# Fitting a helical minibinder to a mixed polar and aromatic site

How does a small helical protein cover a surface where oily and charged side chains sit side by side? Burying an aromatic ring is usually favorable, but burying a charge means replacing the water around it. This site, on a 3-keto-disaccharide hydrolase domain-containing protein from the PVC group, presents both.

Target sequence: MKIKMYTGLLGLALIGWMQAATAAETIQLFDGKSFEGWDYFLVEEGVKLEDVWAVNDGIIVCKGEPFGYLYTQQAFKNYKLVVEWRWAPGKKPSNSGVLLRIAGDHRFLPRCAEAQLQFGSAGDIWAFEGMKVTGHPARTRDVKGHELLGDFVGVGKIQNNEKDPGEWNRYEITFDQDVLALVVNGVQVNVASGLDNVAGAIGLQSEGGEIHFRKVELTPLD

Starting 65-residue minibinder: ESWKLLNREELTAELRKYRKDEQYMLIVIINQLKIAGFNPDLSEEEAEEALKEQEEVFKEVKAEQ

The two are predicted to dock like this:
Amino acid sequence: MKIKMYTGLLGLALIGWMQAATAAETIQLFDGKSFEGWDYFLVEEGVKLEDVWAVNDGIIVCKGEPFGYLYTQQAFKNYKLVVEWRWAPGKKPSNSGVLLRIAGDHRFLPRCAEAQLQFGSAGDIWAFEGMKVTGHPARTRDVKGHELLGDFVGVGKIQNNEKDPGEWNRYEITFDQDVLALVVNGVQVNVASGLDNVAGAIGLQSEGGEIHFRKVELTPLD
Amino acid sequence: ESWKLLNREELTAELRKYRKDEQYMLIVIINQLKIAGFNPDLSEEEAEEALKEQEEVFKEVKAEQ
Repeated sequence: MKIKMYTGLLGLALIGWMQAATAAETIQLFDGKSFEGWDYFLVEEGVKLEDVWAVNDGIIVCKGEPFGYLYTQQAFKNYKLVVEWRWAPGKKPSNSGVLLRIAGDHRFLPRCAEAQLQFGSAGDIWAFEGMKVTGHPARTRDVKGHELLGDFVGVGKIQNNEKDPGEWNRYEITFDQDVLALVVNGVQVNVASGLDNVAGAIGLQSEGGEIHFRKVELTPLD
Repeated sequence: ESWKLLNREELTAELRKYRKDEQYMLIVIINQLKIAGFNPDLSEEEAEEALKEQEEVFKEVKAEQ
């Protein structure tokens, strides 16, 4: 009589259990109906979240004014983040950004990395408030604005793969240790390293125009 | 217009809207720096000139007070 079948099933179950136990569960940061788990910062006092952001039929609508951002109440460190966005149909596209590993005090440009959402610039990486970033030298730009801004460092995308305004775009953002990689609409368009390797909030900027988001989901990698 | 690179005259007008609020003037400059930094319609030299001009215009508008 062979007992190997139960041992084999048990072994497969243990392997499957260990893989399931170590597999990161995907988190819907946007639940499709509310801003539960989010907070906000606006540069203008006395303006409330509902004056800038709304949820309409499973879509976040950001008016783009005043300037600021939604941010997650929870901090995340290593992850794959999926964000689906579009510029409002029939309106001029504008600026926004996915802010990553936000640290310190909230202000319009906090210490963070940015996966750029400015129309035509999706796939560019910026780092602010002393956060470092290293990329290909020909695509790295050390920007010195005013005496009040300090230094910005950006790494430009390899190519543009953004769709036309009104069409949905998909970011796949992988932030693992100090490495940040951006995929736009299925094409990897950027990778950079040397960023702050610490947990931080994720943000969605209000920065000048009406932008829509329909998916913000995160899969931890650690 | 916050989504395109402004020329000197346009940037001056935009900054003058906010000249009593230096934070908003800085936000306009940050937006323009990000637009100019990796603009495919600009050479590297043209982008550097745009960034320098943005700083000059900011100082000029700030000094008008």

All structures and outcomes here come from computer prediction, and none has been measured in a lab. The binder's second helix makes most of the contacts. Each design adds mutations to the template, the best binder so far, and is compared with it. Residues belong to the binder unless marked as the target's.

## E22->K + G37->K + L51->M

In helix 2, E22 has no steady target contact and the G37 backbone hydrogen-bonds to target R141, while L51 in helix 3 grazes target V143. Together, the mutations are expected to hurt. The binder has no reliable predicted placement, so contacts cannot tell us which is responsible.

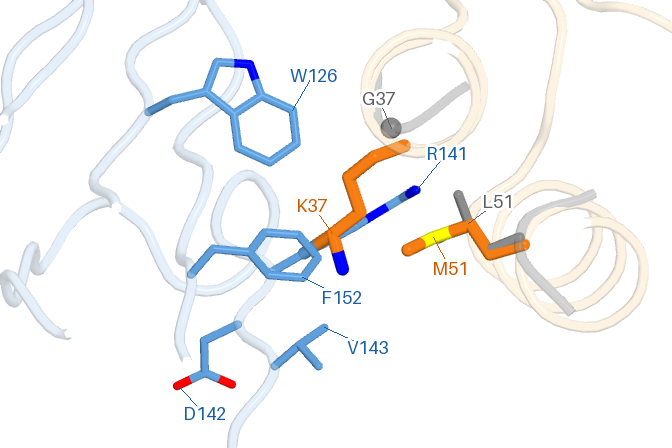
G37->K and L51->M near target W126, R141 and V143, with old side chains gray, new ones orange and target residues blue. Throughout, dashed lines are the polar contacts of just the one model drawn; the discussion ignores those that don't recur across predictions.

## Q23->M

Q23, early in helix 2, rests against target V43. With methionine, predicted affinity holds steady. The new side chain touches the same valine, apparently offering little extra, and the template stays.

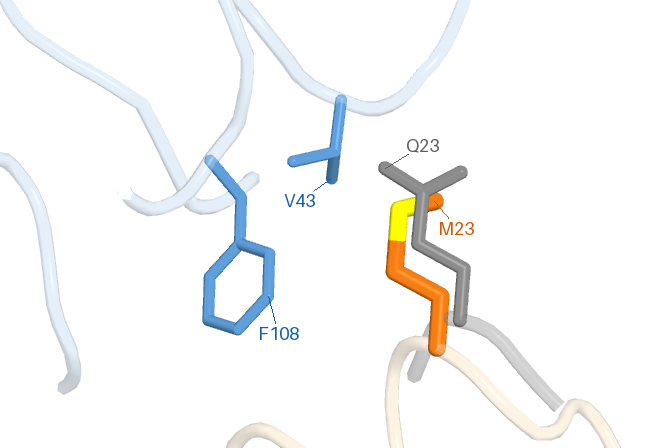
Q23->M beside target V43 and F108.

## L33->S + E44->D + E55->P

L33 in helix 2 lies against target F152. In helix 3, E44 brushes target R141 and E55 touches target H146. Predicted affinity falls sharply, and no dependable complex emerges. Either losing leucine's oily surface or putting proline in a helix could be costly.

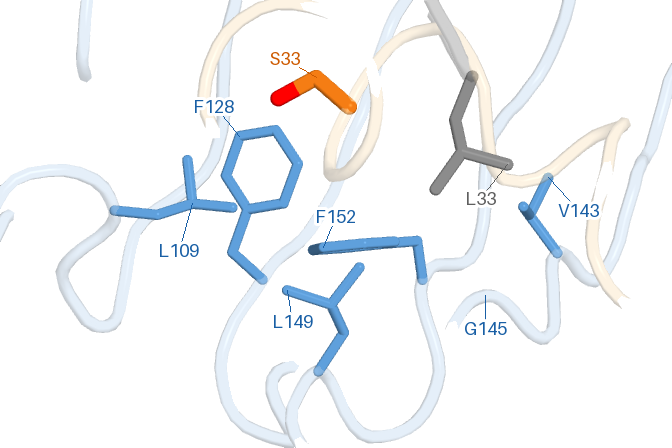
L33->S laid onto the template's pose, near target F128, L149 and F152.

## L33->K

Here only the leucine against target F152 changes. This is expected to hurt badly. The binder's position becomes uncertain, but a plausible cause is the cost of burying a charge among hydrophobic side chains.

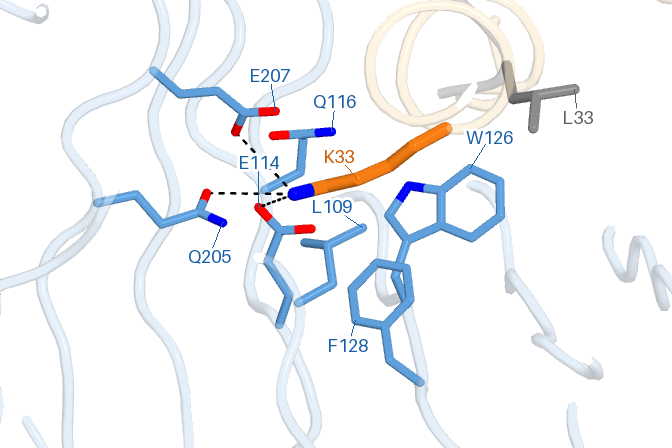
L33->K with target L109, E114, W126 and F128.

## L33->T

Threonine, small and uncharged, replaces the same leucine next to target F152. Again predicted affinity falls steeply, with no trustworthy structure to inspect. Charge alone cannot explain both substitutions, so position 33 probably needs leucine's nonpolar bulk.

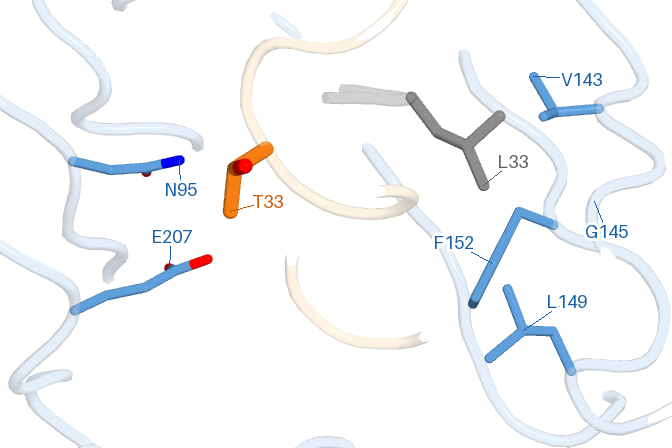
L33->T overlaid on the template's pose, near target V143, L149 and F152.

## F58->L

F58 in helix 3 makes no lasting contact with the target. Leucine leaves predicted affinity about level. L58 reaches target L148 and L51 meets target R141, but these contacts seem to add little, and the mutation is not kept.

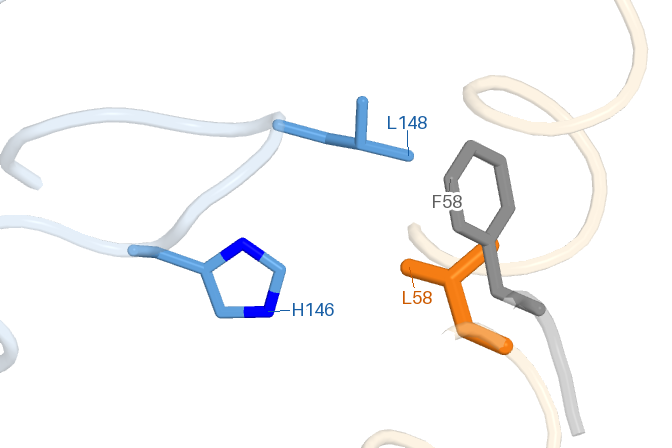
F58->L near target H146 and L148.

## D21->N

D21 sits in the loop before helix 2, without a steady target partner. The swap is expected to help, and this design becomes the template. N21 has no steady partner either, so contacts do not explain the gain. Removing a negative charge near target E44 may ease repulsion.

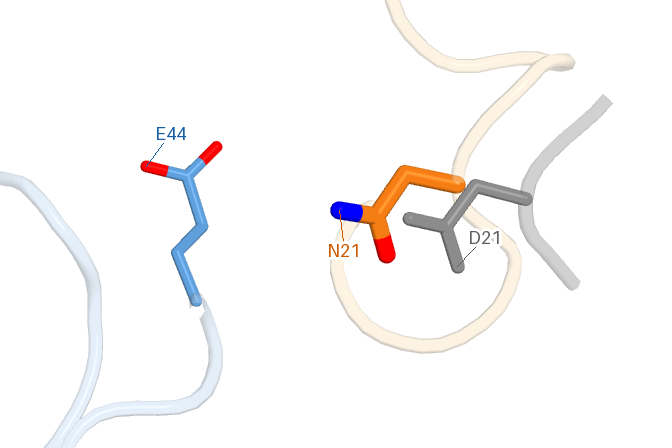
D21->N and target E44.

## W3->T

In the current template, W3 in the N-terminal loop leans on target P93. Threonine makes little difference to predicted affinity. T3 touches target S94 instead, suggesting that the large ring is dispensable. The template keeps W3.

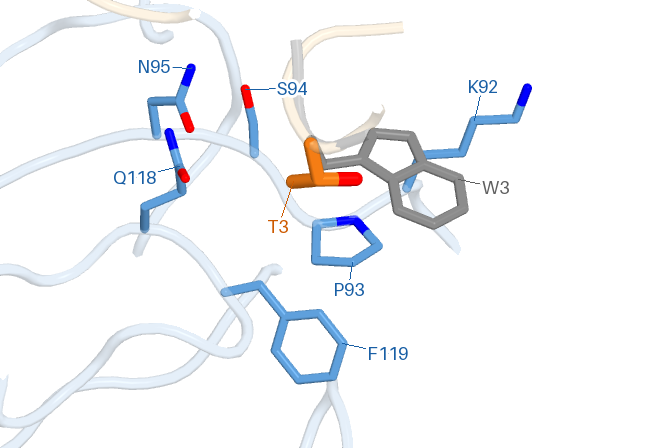
W3->T beside target P93, S94 and N95.

## F38->W

F38 in helix 2 nestles among target D124, W126, R141, G154, V155 and G156. Predicted affinity falls with tryptophan. The ring trades target D124 for R139, while I29 loses target L148 and L33 loses target W126. Although W3 gains target Q118, the extra bulk may nudge the helix out of position.

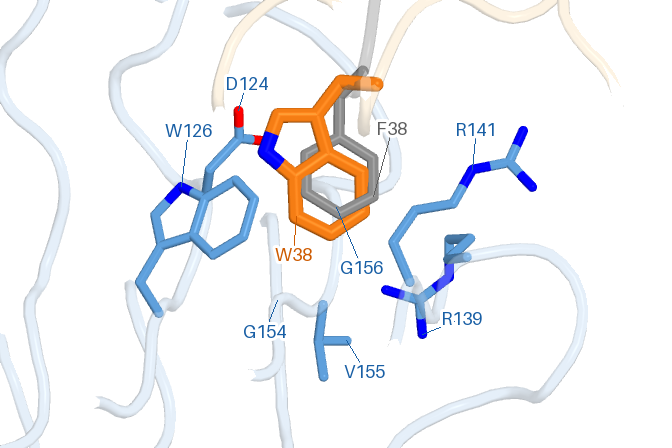
F38->W among target D124, W126, R139 and R141.

## N21->K + F38->N + F58->L

N21 has no steady contact, F38 fills the pocket beside target W126, and F58 now touches target L148. The combination is expected to hurt. K21 forms a salt bridge with target E44, and L58 retains target L148. N38 hydrogen-bonds to target D124 but gives up target R141, G154 and V155. The new polar bonds probably cannot repay the lost packing.

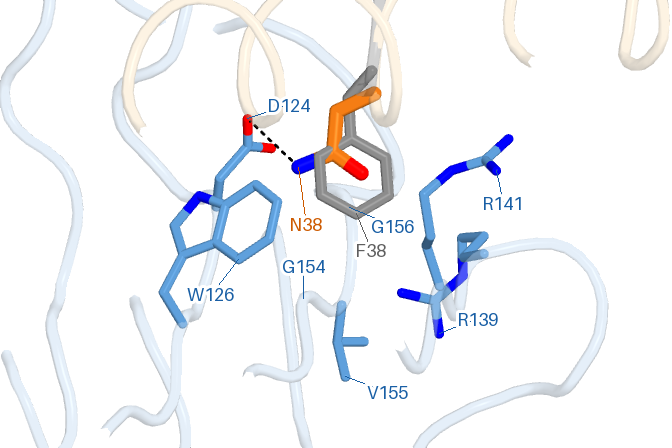
F38->N with target D124, W126, R141 and G156.

## K34->D

K34 in helix 2 forms a salt bridge with target E114 and lies along target W126 and F128. When its charge is reversed, predicted affinity falls. D34 hydrogen-bonds to target Q116 and W126, but loses the bridge and sits near the negative target D124. This acidic patch likely prefers a long, positive side chain.

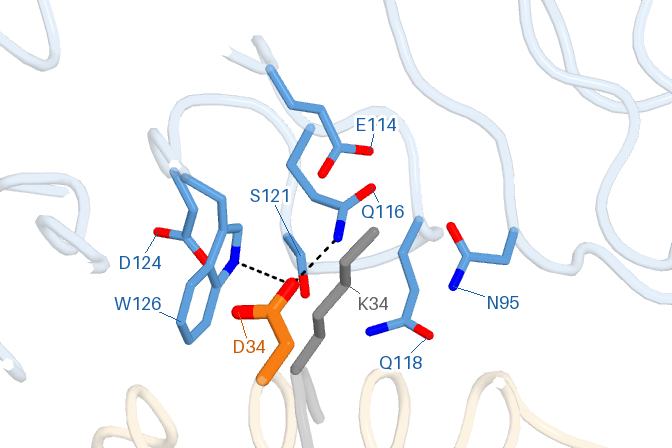
K34->D among target E114, Q116, D124 and W126.

## G37->L

G37 has no side chain and contributes only its backbone hydrogen bond to target R141. With leucine, predicted affinity rises sharply, making this the new template. L37 keeps the bond and settles against target W126, R141 and V143. It probably fills empty space, and leucine also favors a helix more than glycine does. The earlier lysine here was charged and came with other mutations, so it says little about room.

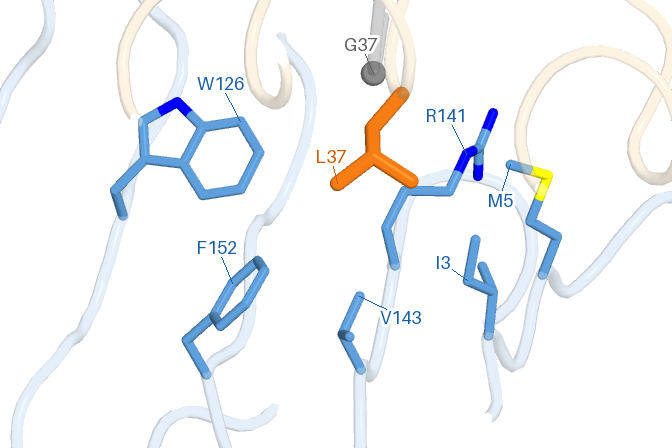
G37->L beside target W126, R141 and V143.

## Y18->R + V28->L + I30->F

Y18 in helix 1 hydrogen-bonds to target E65. In helix 2, V28 skims target F67, and I30 contacts target F108, L109, F128 and L149. This set is expected to hurt. R18 makes a salt bridge with target E65, L28 has no steady contact, and F30 exchanges target F108 for F152. Q23 and L26 also lose target F108, hinting at a shifted helix, though no single mutation can be blamed.

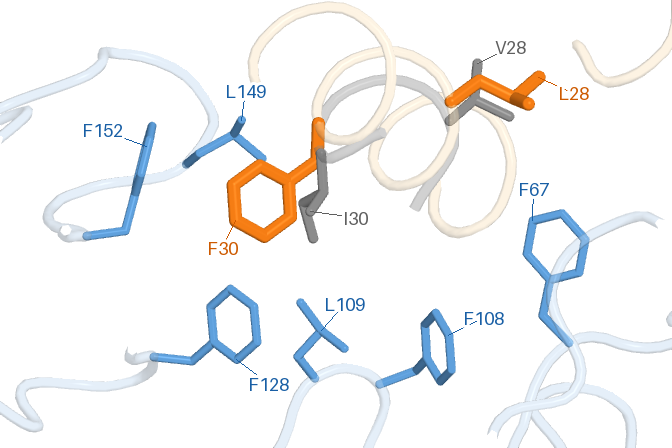
I30->F and V28->L near target F67, F108, L109 and F152.

## I35->V + F38->N + K59->Y

I35 in helix 2 touches target Q118, F38 occupies its pocket, and K59 in helix 3 pairs with target E147. Predicted affinity falls a long way. V35 loses its contact, N38 makes only a hydrogen bond to target D124, and Y59 swaps the salt bridge for contact with target L148. Both designs containing N38 fare poorly, which casts suspicion on the emptied pocket without isolating it.

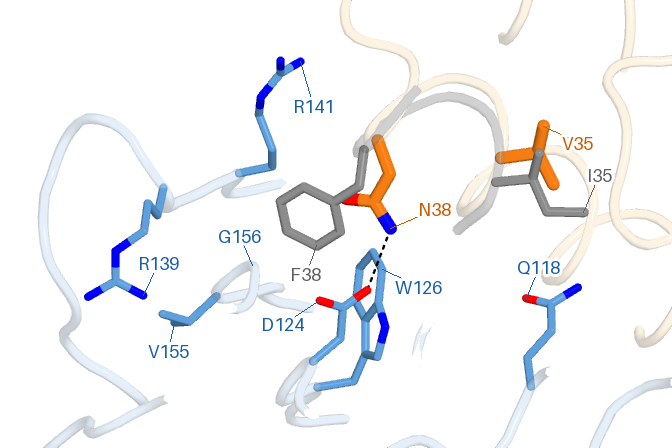
F38->N and I35->V with target Q118, D124 and W126.

## E1->M

E1, at the binder's tip, has no steady partner in this template. Predicted affinity is essentially unchanged by methionine. M1 touches target F67 and E207, and its backbone hydrogen-bonds to target S94 and G208. Meanwhile E55 and K59 each lose a contact with target E147, perhaps offsetting the gains. The template stays.

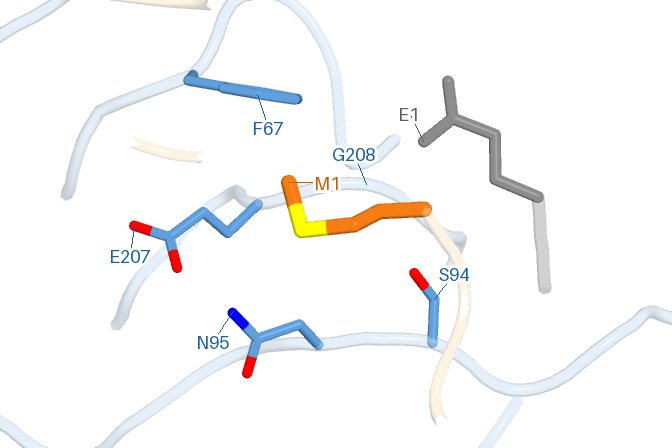
E1->M near target F67, S94, E207 and G208.

## E44->R

The binder's E44, in helix 3, has no persistent target contact. Arginine here is expected to hurt. It hydrogen-bonds to the backbone of target P137 and T140, but presses against the positive target R141. That repulsion, along with contacts lost by N21, Q23 and I29, may outweigh the new bonds.

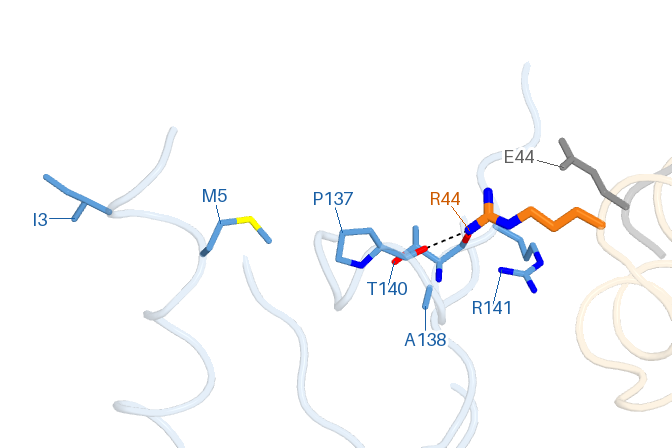
Binder E44->R near target P137, T140 and R141.

## E1->M + W3->T + E55->T

E1 lacks a steady partner, while W3 contacts target P93, S94, N95, Q118 and G208. E55 hydrogen-bonds to target H146 and the backbone of target E147, close to that residue's negative charge. Predicted affinity rises, and all three mutations are kept.

M1 makes the same contacts as it does alone, T3 touches target S94, and T55 rests on target E147 and L148. Relieving repulsion at position 55 is a plausible cause, since the other two mutations are each neutral in their earlier designs. However, E55->T is never tested alone, and the three may cooperate.

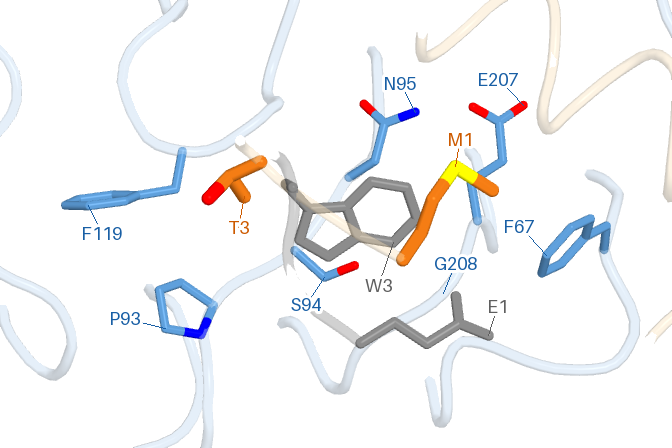
W3->T and E1->M with target F67, P93, S94 and E207.

## D21->N + G37->L + E1->M + W3->T + E55->T

That last design is the best overall, and its five accumulated mutations put predicted affinity far above the start.

Final sequence: MSTKLLNREELTAELRKYRKNEQYMLIVIINQLKIALFNPDLSEEEAEEALKEQTEVFKEVKAEQ

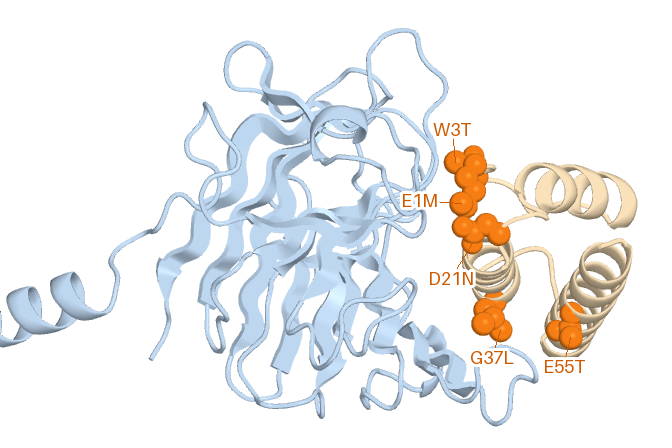
The final complex, with the target pale blue, the binder pale orange and side chains that differ from the start as orange spheres.

## What this target wants

The predictions favor a hydrophobic face on helix 2 with one well-placed positive charge. L26, I27 and I30 cover the target's oily surface around F108. Position 33 favors leucine against target F152, position 37 favors leucine against target W126 and V143, and position 38 favors phenylalanine over the larger tryptophan. K34 supplies the charge, pairing with target E114.

At the edges, the predictions lean toward neutral side chains at positions 21 and 55, near target E44 and E147, though the evidence for 55 comes from a combination. Positions 1, 3, 23 and 58 tolerate the substitutions tried, and extra contacts there do not by themselves raise predicted affinity.

The modelled results argue against polar or charged residues at 33, an acid at 34, arginine at 44 beside target R141, and probably a small polar residue at 38. New hydrogen bonds and salt bridges appear to be poor compensation for disturbing the packing of helix 2.